The target is a phage tail terminator-like protein from Brevundimonas.

Target sequence: MQKVTDALLSRVGSLVLSPALPVAYPGLSFTPPAGGKYLTAEVFYNAPRWEGATSGRMDQGLLQITVVWPKGVATIQPITVADAVRSHFAKGTELFSNGRKVTVSQEPRIATPLIEDSRTLVPVTIPWVSA

Starting minibinder: SILDELERYAVEVARRHPPGQAVRVRFKGIDAVVQQVEDFVYAMYRNEDGEKLVLTIPLRRFN

Predicted starting complex, target first:
Amino acid sequence: MQKVTDALLSRVGSLVLSPALPVAYPGLSFTPPAGGKYLTAEVFYNAPRWEGATSGRMDQGLLQITVVWPKGVATIQPITVADAVRSHFAKGTELFSNGRKVTVSQEPRIATPLIEDSRTLVPVTIPWVSA
Amino acid sequence: SILDELERYAVEVARRHPPGQAVRVRFKGIDAVVQQVEDFVYAMYRNEDGEKLVLTIPLRRFN
Repeated sequence: MQKVTDALLSRVGSLVLSPALPVAYPGLSFTPPAGGKYLTAEVFYNAPRWEGATSGRMDQGLLQITVVWPKGVATIQPITVADAVRSHFAKGTELFSNGRKVTVSQEPRIATPLIEDSRTLVPVTIPWVSA
Repeated sequence: SILDELERYAVEVARRHPPGQAVRVRFKGIDAVVQQVEDFVYAMYRNEDGEKLVLTIPLRRFN
């Protein structure tokens, strides 16, 4: 689990955007920038299952990167950032950490923007597998 | 189990929304985000220890 999270978050750290945007990483202090433009990254692991006797050595889960943008700005702006995130994690991308391989197993899905009182959220869902 | 119930609930929620839409729900004290991606419904939540988990629910592709 820690190696998978390390591989995924290291890949997030290599994301190059123009202009650059700060990223809120799990477990680290983060102060949203004054302009209200940033990313969050969260790693989800598949819940344990009580299936059969077959060994379940394959981990699966999601990396969710959310583009956070101020309300009142054309939604094409955060969607364009989300497209860059999707391209950075294209299906078949292979990541390595300490001998553990993580593969993006499906093309990332950009969700319909979520409109909040002061901000717009554009989630990008990145399925992954690791053996 | 409550996770089996959450799986069924998540499928019902996903079917009521356009595919790909992230939907925030609360089910029997569990806050979750439900989203259908292709042939799967995902229910993203936190367990009692704060771990971030996902239920991956395959949808049947035919009848």

All structures and binding effects here, however plausible, are computed rather than measured.

## Variant 1: K52Q + L53I

With K52Q + L53I, the binder is predicted to bind far more weakly than the starting design, our first reference. On binder strand 4, K52 originally forms a salt bridge with target E42, while L53 rests against target Y45 and A47. Glutamine removes the charge and isoleucine branches closer to the backbone, but no reliable complex emerges to show which matters.

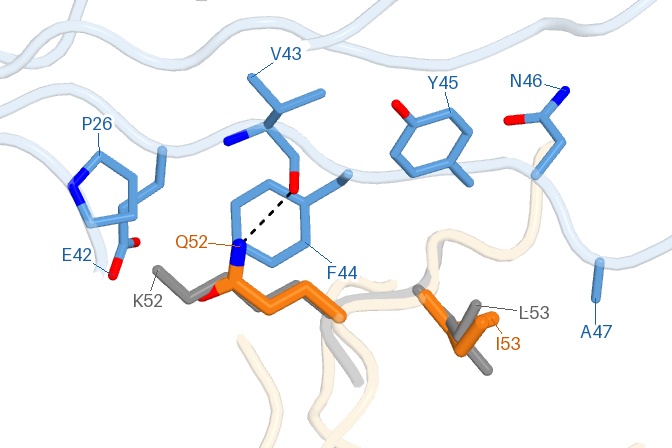
K52Q + L53I, with old side chains gray, new ones orange, and target residues including E42, Y45 and A47 blue. Only one of the repeated predictions is pictured each time, with dashes for its possible hydrogen bonds; the description keeps to bonds found in a majority of the models.

## Variant 2: M44L

Where M44L is made, predicted affinity drops. The reference's M44, on strand 3, lies against target F44 and L62. Leucine is also hydrophobic, yet this variant cannot be placed with confidence. The site may prefer methionine's flexible, unbranched shape.

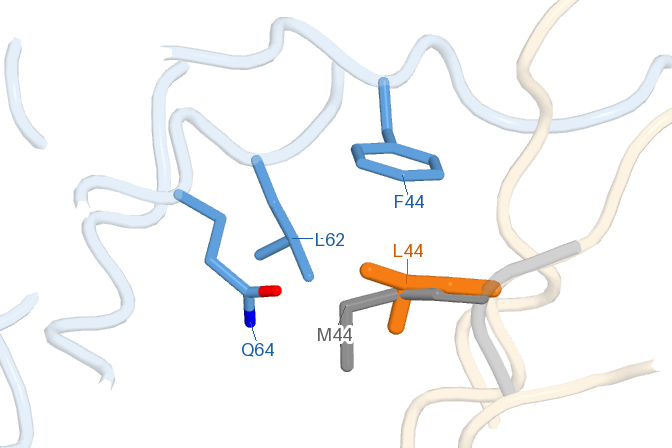
M44L beside target F44, L62 and Q64.

## Variant 3: R46H + K52P

Applied to the reference, R46H + K52P strongly favors predicted binding. On binder strand 3, R46 only grazes target E42, whereas H46 hydrogen-bonds to it and meets target F44. Binder P52 gives up the salt bridge, adds contact with target V43 and keeps the backbone hydrogen bond to target Y45. Neither replacement can claim the gain yet, and both enter the new reference.

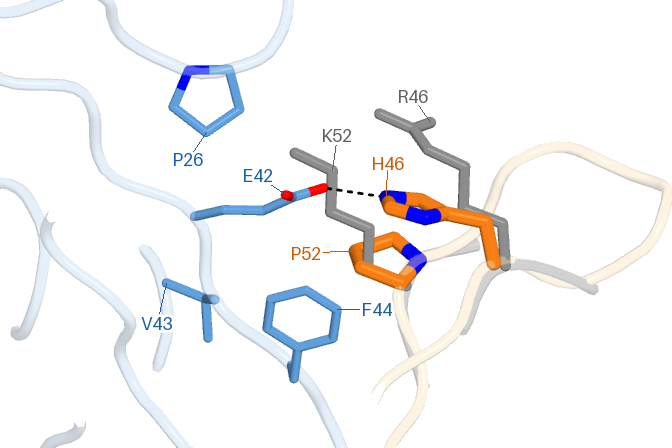
R46H + K52P with target E42, V43 and F44.

## Variant 4: P52K

In silico, P52K should lower affinity sharply. Lysine restores the salt bridge to target E42, but binder H46 loses its contacts with target E42 and F44, and new contacts elsewhere do not compensate. This reversal shows that proline matters, perhaps because its compact, rigid ring steadies the strand and leaves room for the histidine.

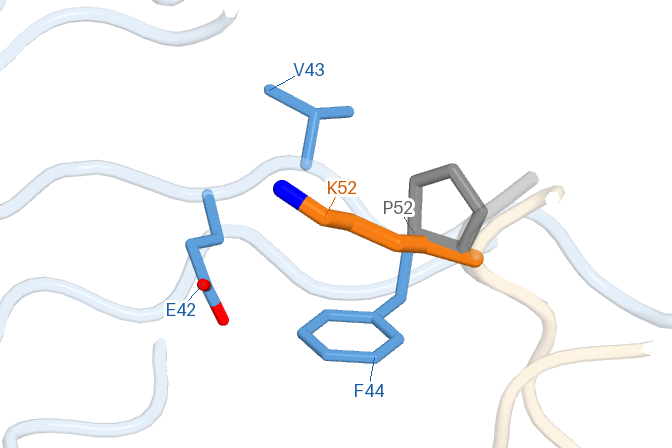
P52K with target E42, V43 and F44.

## Variant 5: P52K + L53E

P52K + L53E yields a much looser binder in the model, with no dependable placement. It removes the proline and puts a charge where binder L53 meets target Y45 and A47. P52K alone is already very costly, so the glutamate's share is unclear.

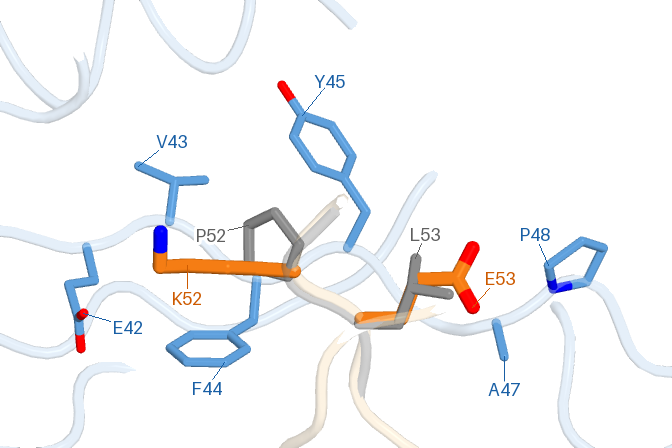
P52K + L53E along target E42, F44, Y45 and A47.

## Variant 6: M44F

Consider M44F, which is expected to worsen binding greatly. An aromatic ring might seem a good partner for target F44 and L62, which methionine touches, but no convincing complex results. As with leucine, shape probably counts for more than hydrophobicity alone.

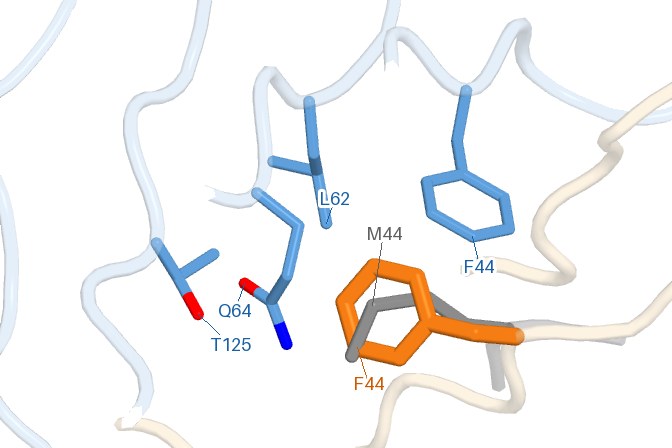
M44F among target F44, L62, Q64 and T125.

## Variant 7: P19A

With P19A, the binder is predicted to bind about as strongly as the reference. This loop position hydrogen-bonds to target R109 through its backbone, which alanine does too, so the side chain appears to matter little. The reference keeps P19.

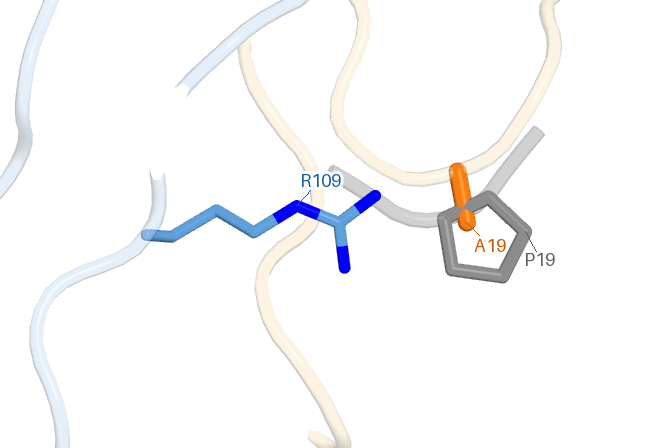
P19A next to target R109.

## Variant 8: P52F

Where P52F is made, computed affinity falls steeply. Proline fits against target E42, V43 and F44, while the phenylalanine variant has no trustworthy placement. Like lysine, it may be too large here, and it lacks proline's backbone restraint.

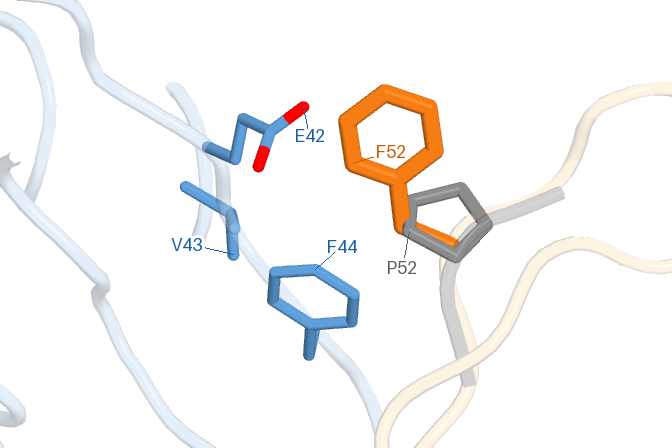
P52F with target E42, V43 and F44.

## Variant 9: A22V + Y42W

Applied to the reference, A22V + Y42W favors modelled binding. In a binder loop, A22 only brushes target A111 and L114, whereas valine reaches target P123. On strand 3, tryptophan keeps contact with target L62 and trades tyrosine's hydrogen bond to target Q106 for contact with R109, T125 and P127. Binder E38 also gains a salt bridge to target R109. Either replacement could explain the gain, and both join the reference.

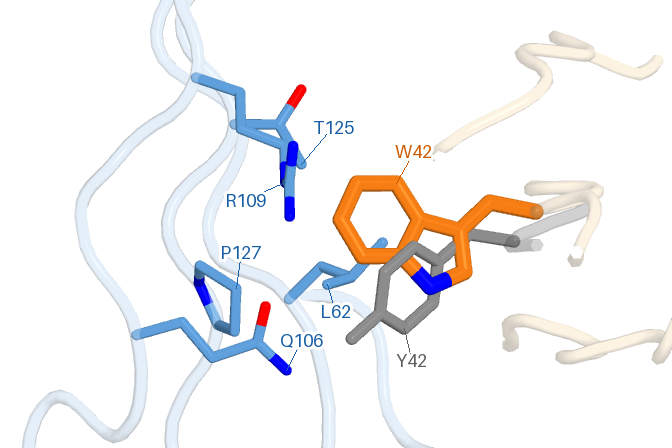
Y42W among target L62, Q106, R109, T125 and P127.

## Variant 10: E38N + L55E

In silico, E38N + L55E should lower affinity substantially. Neutral N38, in a binder loop, loses the salt bridge to target R109. On strand 4, E55 replaces leucine's contact with target R49 by a salt bridge, and the binder shifts position. Gaining a charge pair evidently does not guarantee improvement, though the two effects cannot be separated.

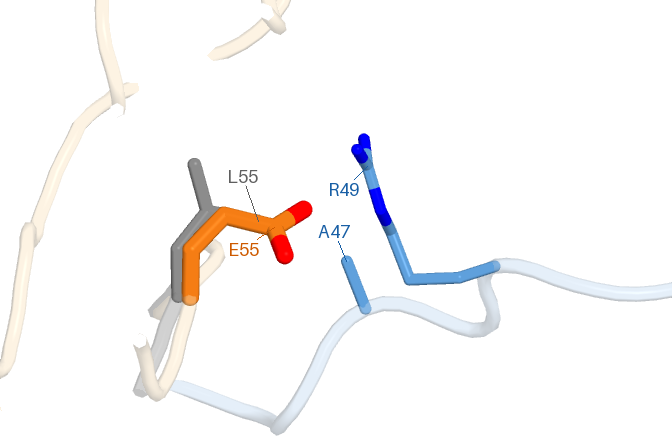
L55E near target A47 and R49.

## Variant 11: E38D + H46A

E38D + H46A yields a far looser binder by prediction. Aspartate preserves the salt bridge to target R109, but alanine loses histidine's hold on target E42 and F44. That makes H46A the likelier cause, although it is not tested alone.

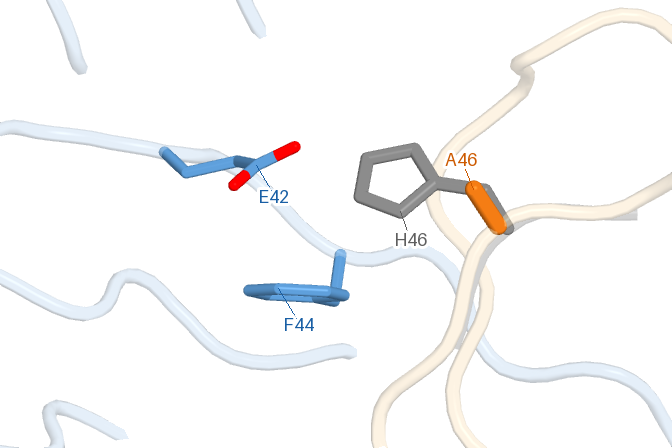
H46A facing target E42 and F44.

## Variant 12: L53E

Consider L53E, which worsens predicted binding. Glutamate still touches target A47 but leaves target Y45, and binder H46 loses contact with target F44. A nonpolar side chain seems better suited to this ring and methyl group than a carboxylate, which prefers water.

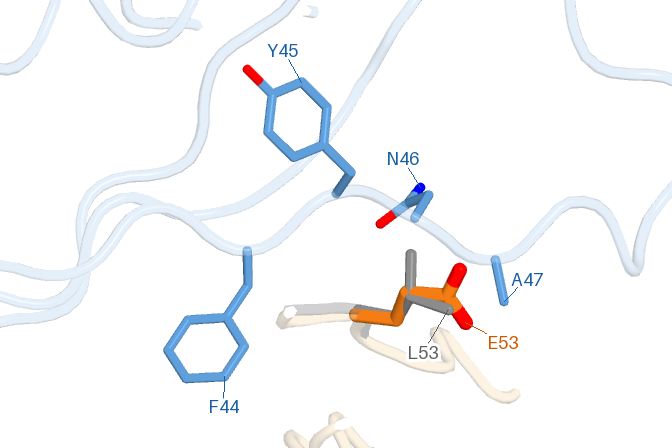
L53E beside target F44, Y45 and A47.

## Variant 13: L3W + H46L

With L3W + H46L, the binder is expected to bind far more weakly, and its placement is uncertain. Tryptophan adds bulk where L3, on binder helix 1, touches target R49. Leucine cannot reproduce histidine's hydrogen bond to target E42. Either change could be responsible.

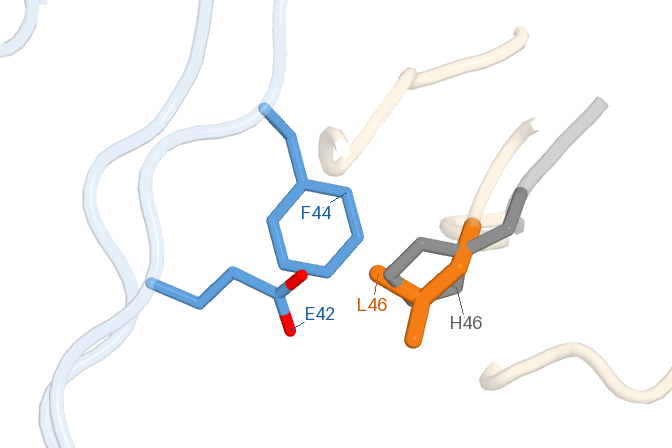
H46L near target E42 and F44, with the variant laid onto the reference's pose.

## Variant 14: W42Y

Where W42Y is made, predicted affinity climbs, and this variant becomes the reference. Tyrosine touches less of the target but regains its hydrogen bond to target Q106. Binder P19, Q35 and T56 also gain hydrogen bonds to target R109, T125 and N46, respectively, while binder E38 loses its salt bridge. The smaller ring may let the binder seat better. Since only A22V now remains from variant 9, the valine earns credit for improving on variant 3.

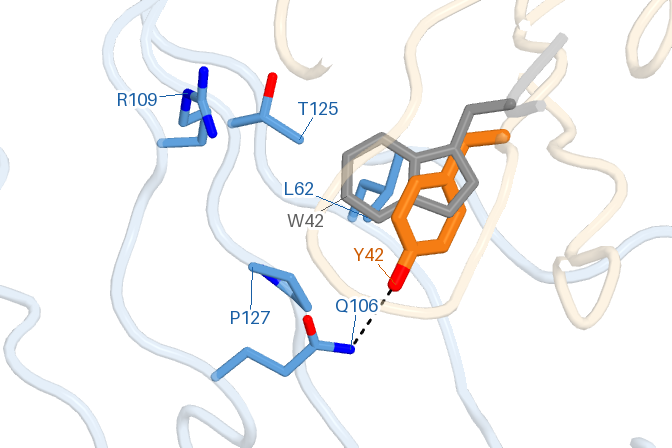
W42Y among target L62, Q106, R109, T125 and P127.

## Variant 15: V37Y

In silico, V37Y should lower affinity. On binder strand 2, valine leans on target R109. Tyrosine additionally reaches target Q106 and P127 and hydrogen-bonds to the backbone of target E107. However, binder Y42 loses its bond to target Q106, and binder V22 leaves target P123, suggesting that the ring costs other residues more than it contributes.

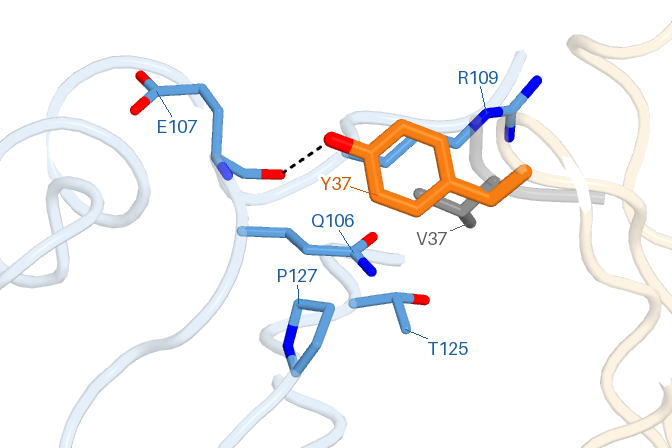
V37Y with target Q106, E107, R109 and P127.

## Variant 16: V37Y + L53E

V37Y + L53E yields a much looser binder in the model. Tyrosine again bonds to the backbone of target E107 while binder V22 leaves target P123. Binder E53 and V54 both lose their packing against target Y45. Each replacement is unfavorable alone, and their costs appear to accumulate.

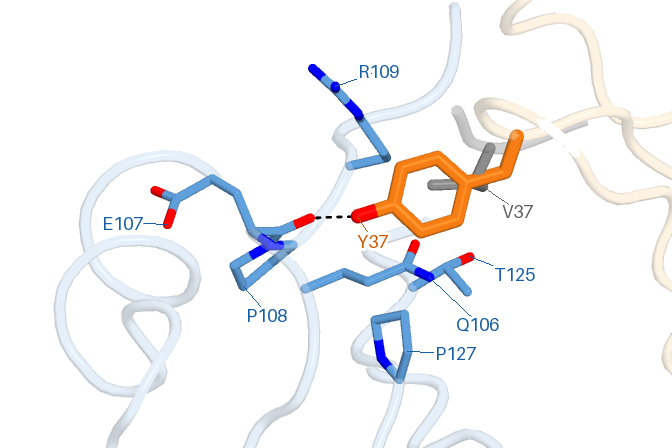
V37Y with target Q106, E107, P108, R109 and P127.

## Variant 17: V37Y + M44N

Consider V37Y + M44N, which is predicted to worsen binding. Tyrosine again reaches target Q106, and binder Y42 loses its hydrogen bond there. The shorter, polar N44 keeps contact with target F44 but not L62 or Q64. V37Y alone fares similarly, so asparagine's own effect is unclear.

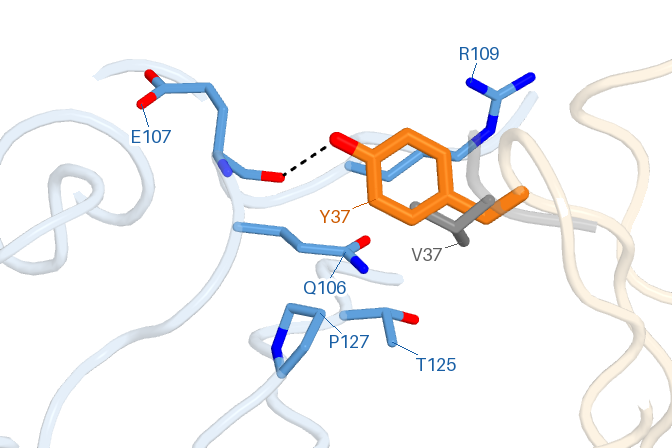
V37Y near target Q106, E107, R109 and P127.

## What the predictions favor

The best design is variant 14, which carries A22V + R46H + K52P. It has a confidently modelled interface and is predicted to bind far better than the start.

Final sequence: SILDELERYAVEVARRHPPGQVVRVRFKGIDAVVQQVEDFVYAMYHNEDGEPLVLTIPLRRFN

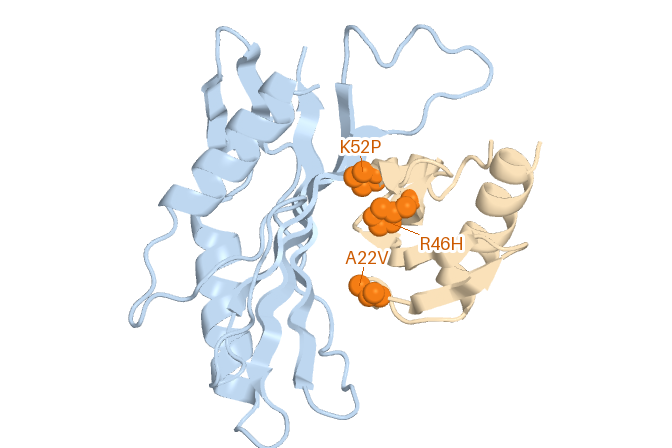
The whole final complex, with the target pale blue, the binder pale orange, and the side chains of A22V + R46H + K52P as orange spheres.

The predictions favor a binder whose strand 4 pairs, backbone to backbone, with target Y45 and A47. That strand does best with proline at 52 and nonpolar leucine at 53, alongside the unvaried V54. On binder strand 3, they favor flexible M44 against target F44 and L62, and rings that also hydrogen-bond: Y42 to target Q106 and H46 to target E42, although histidine is only ever changed together with another residue. Modest hydrophobic side chains suit binder positions 22 and 37, where valines meet target P123 and R109, while binder position 19 tolerates alanine.

On the binder, the predictions disfavor bulkier rings at 37, 42, 44 and 52, leucine at 44, lysine at 52 and glutamate at 53. An added salt bridge or a broader contact tends not to pay when it disturbs the hydrogen bonds and packing already in place.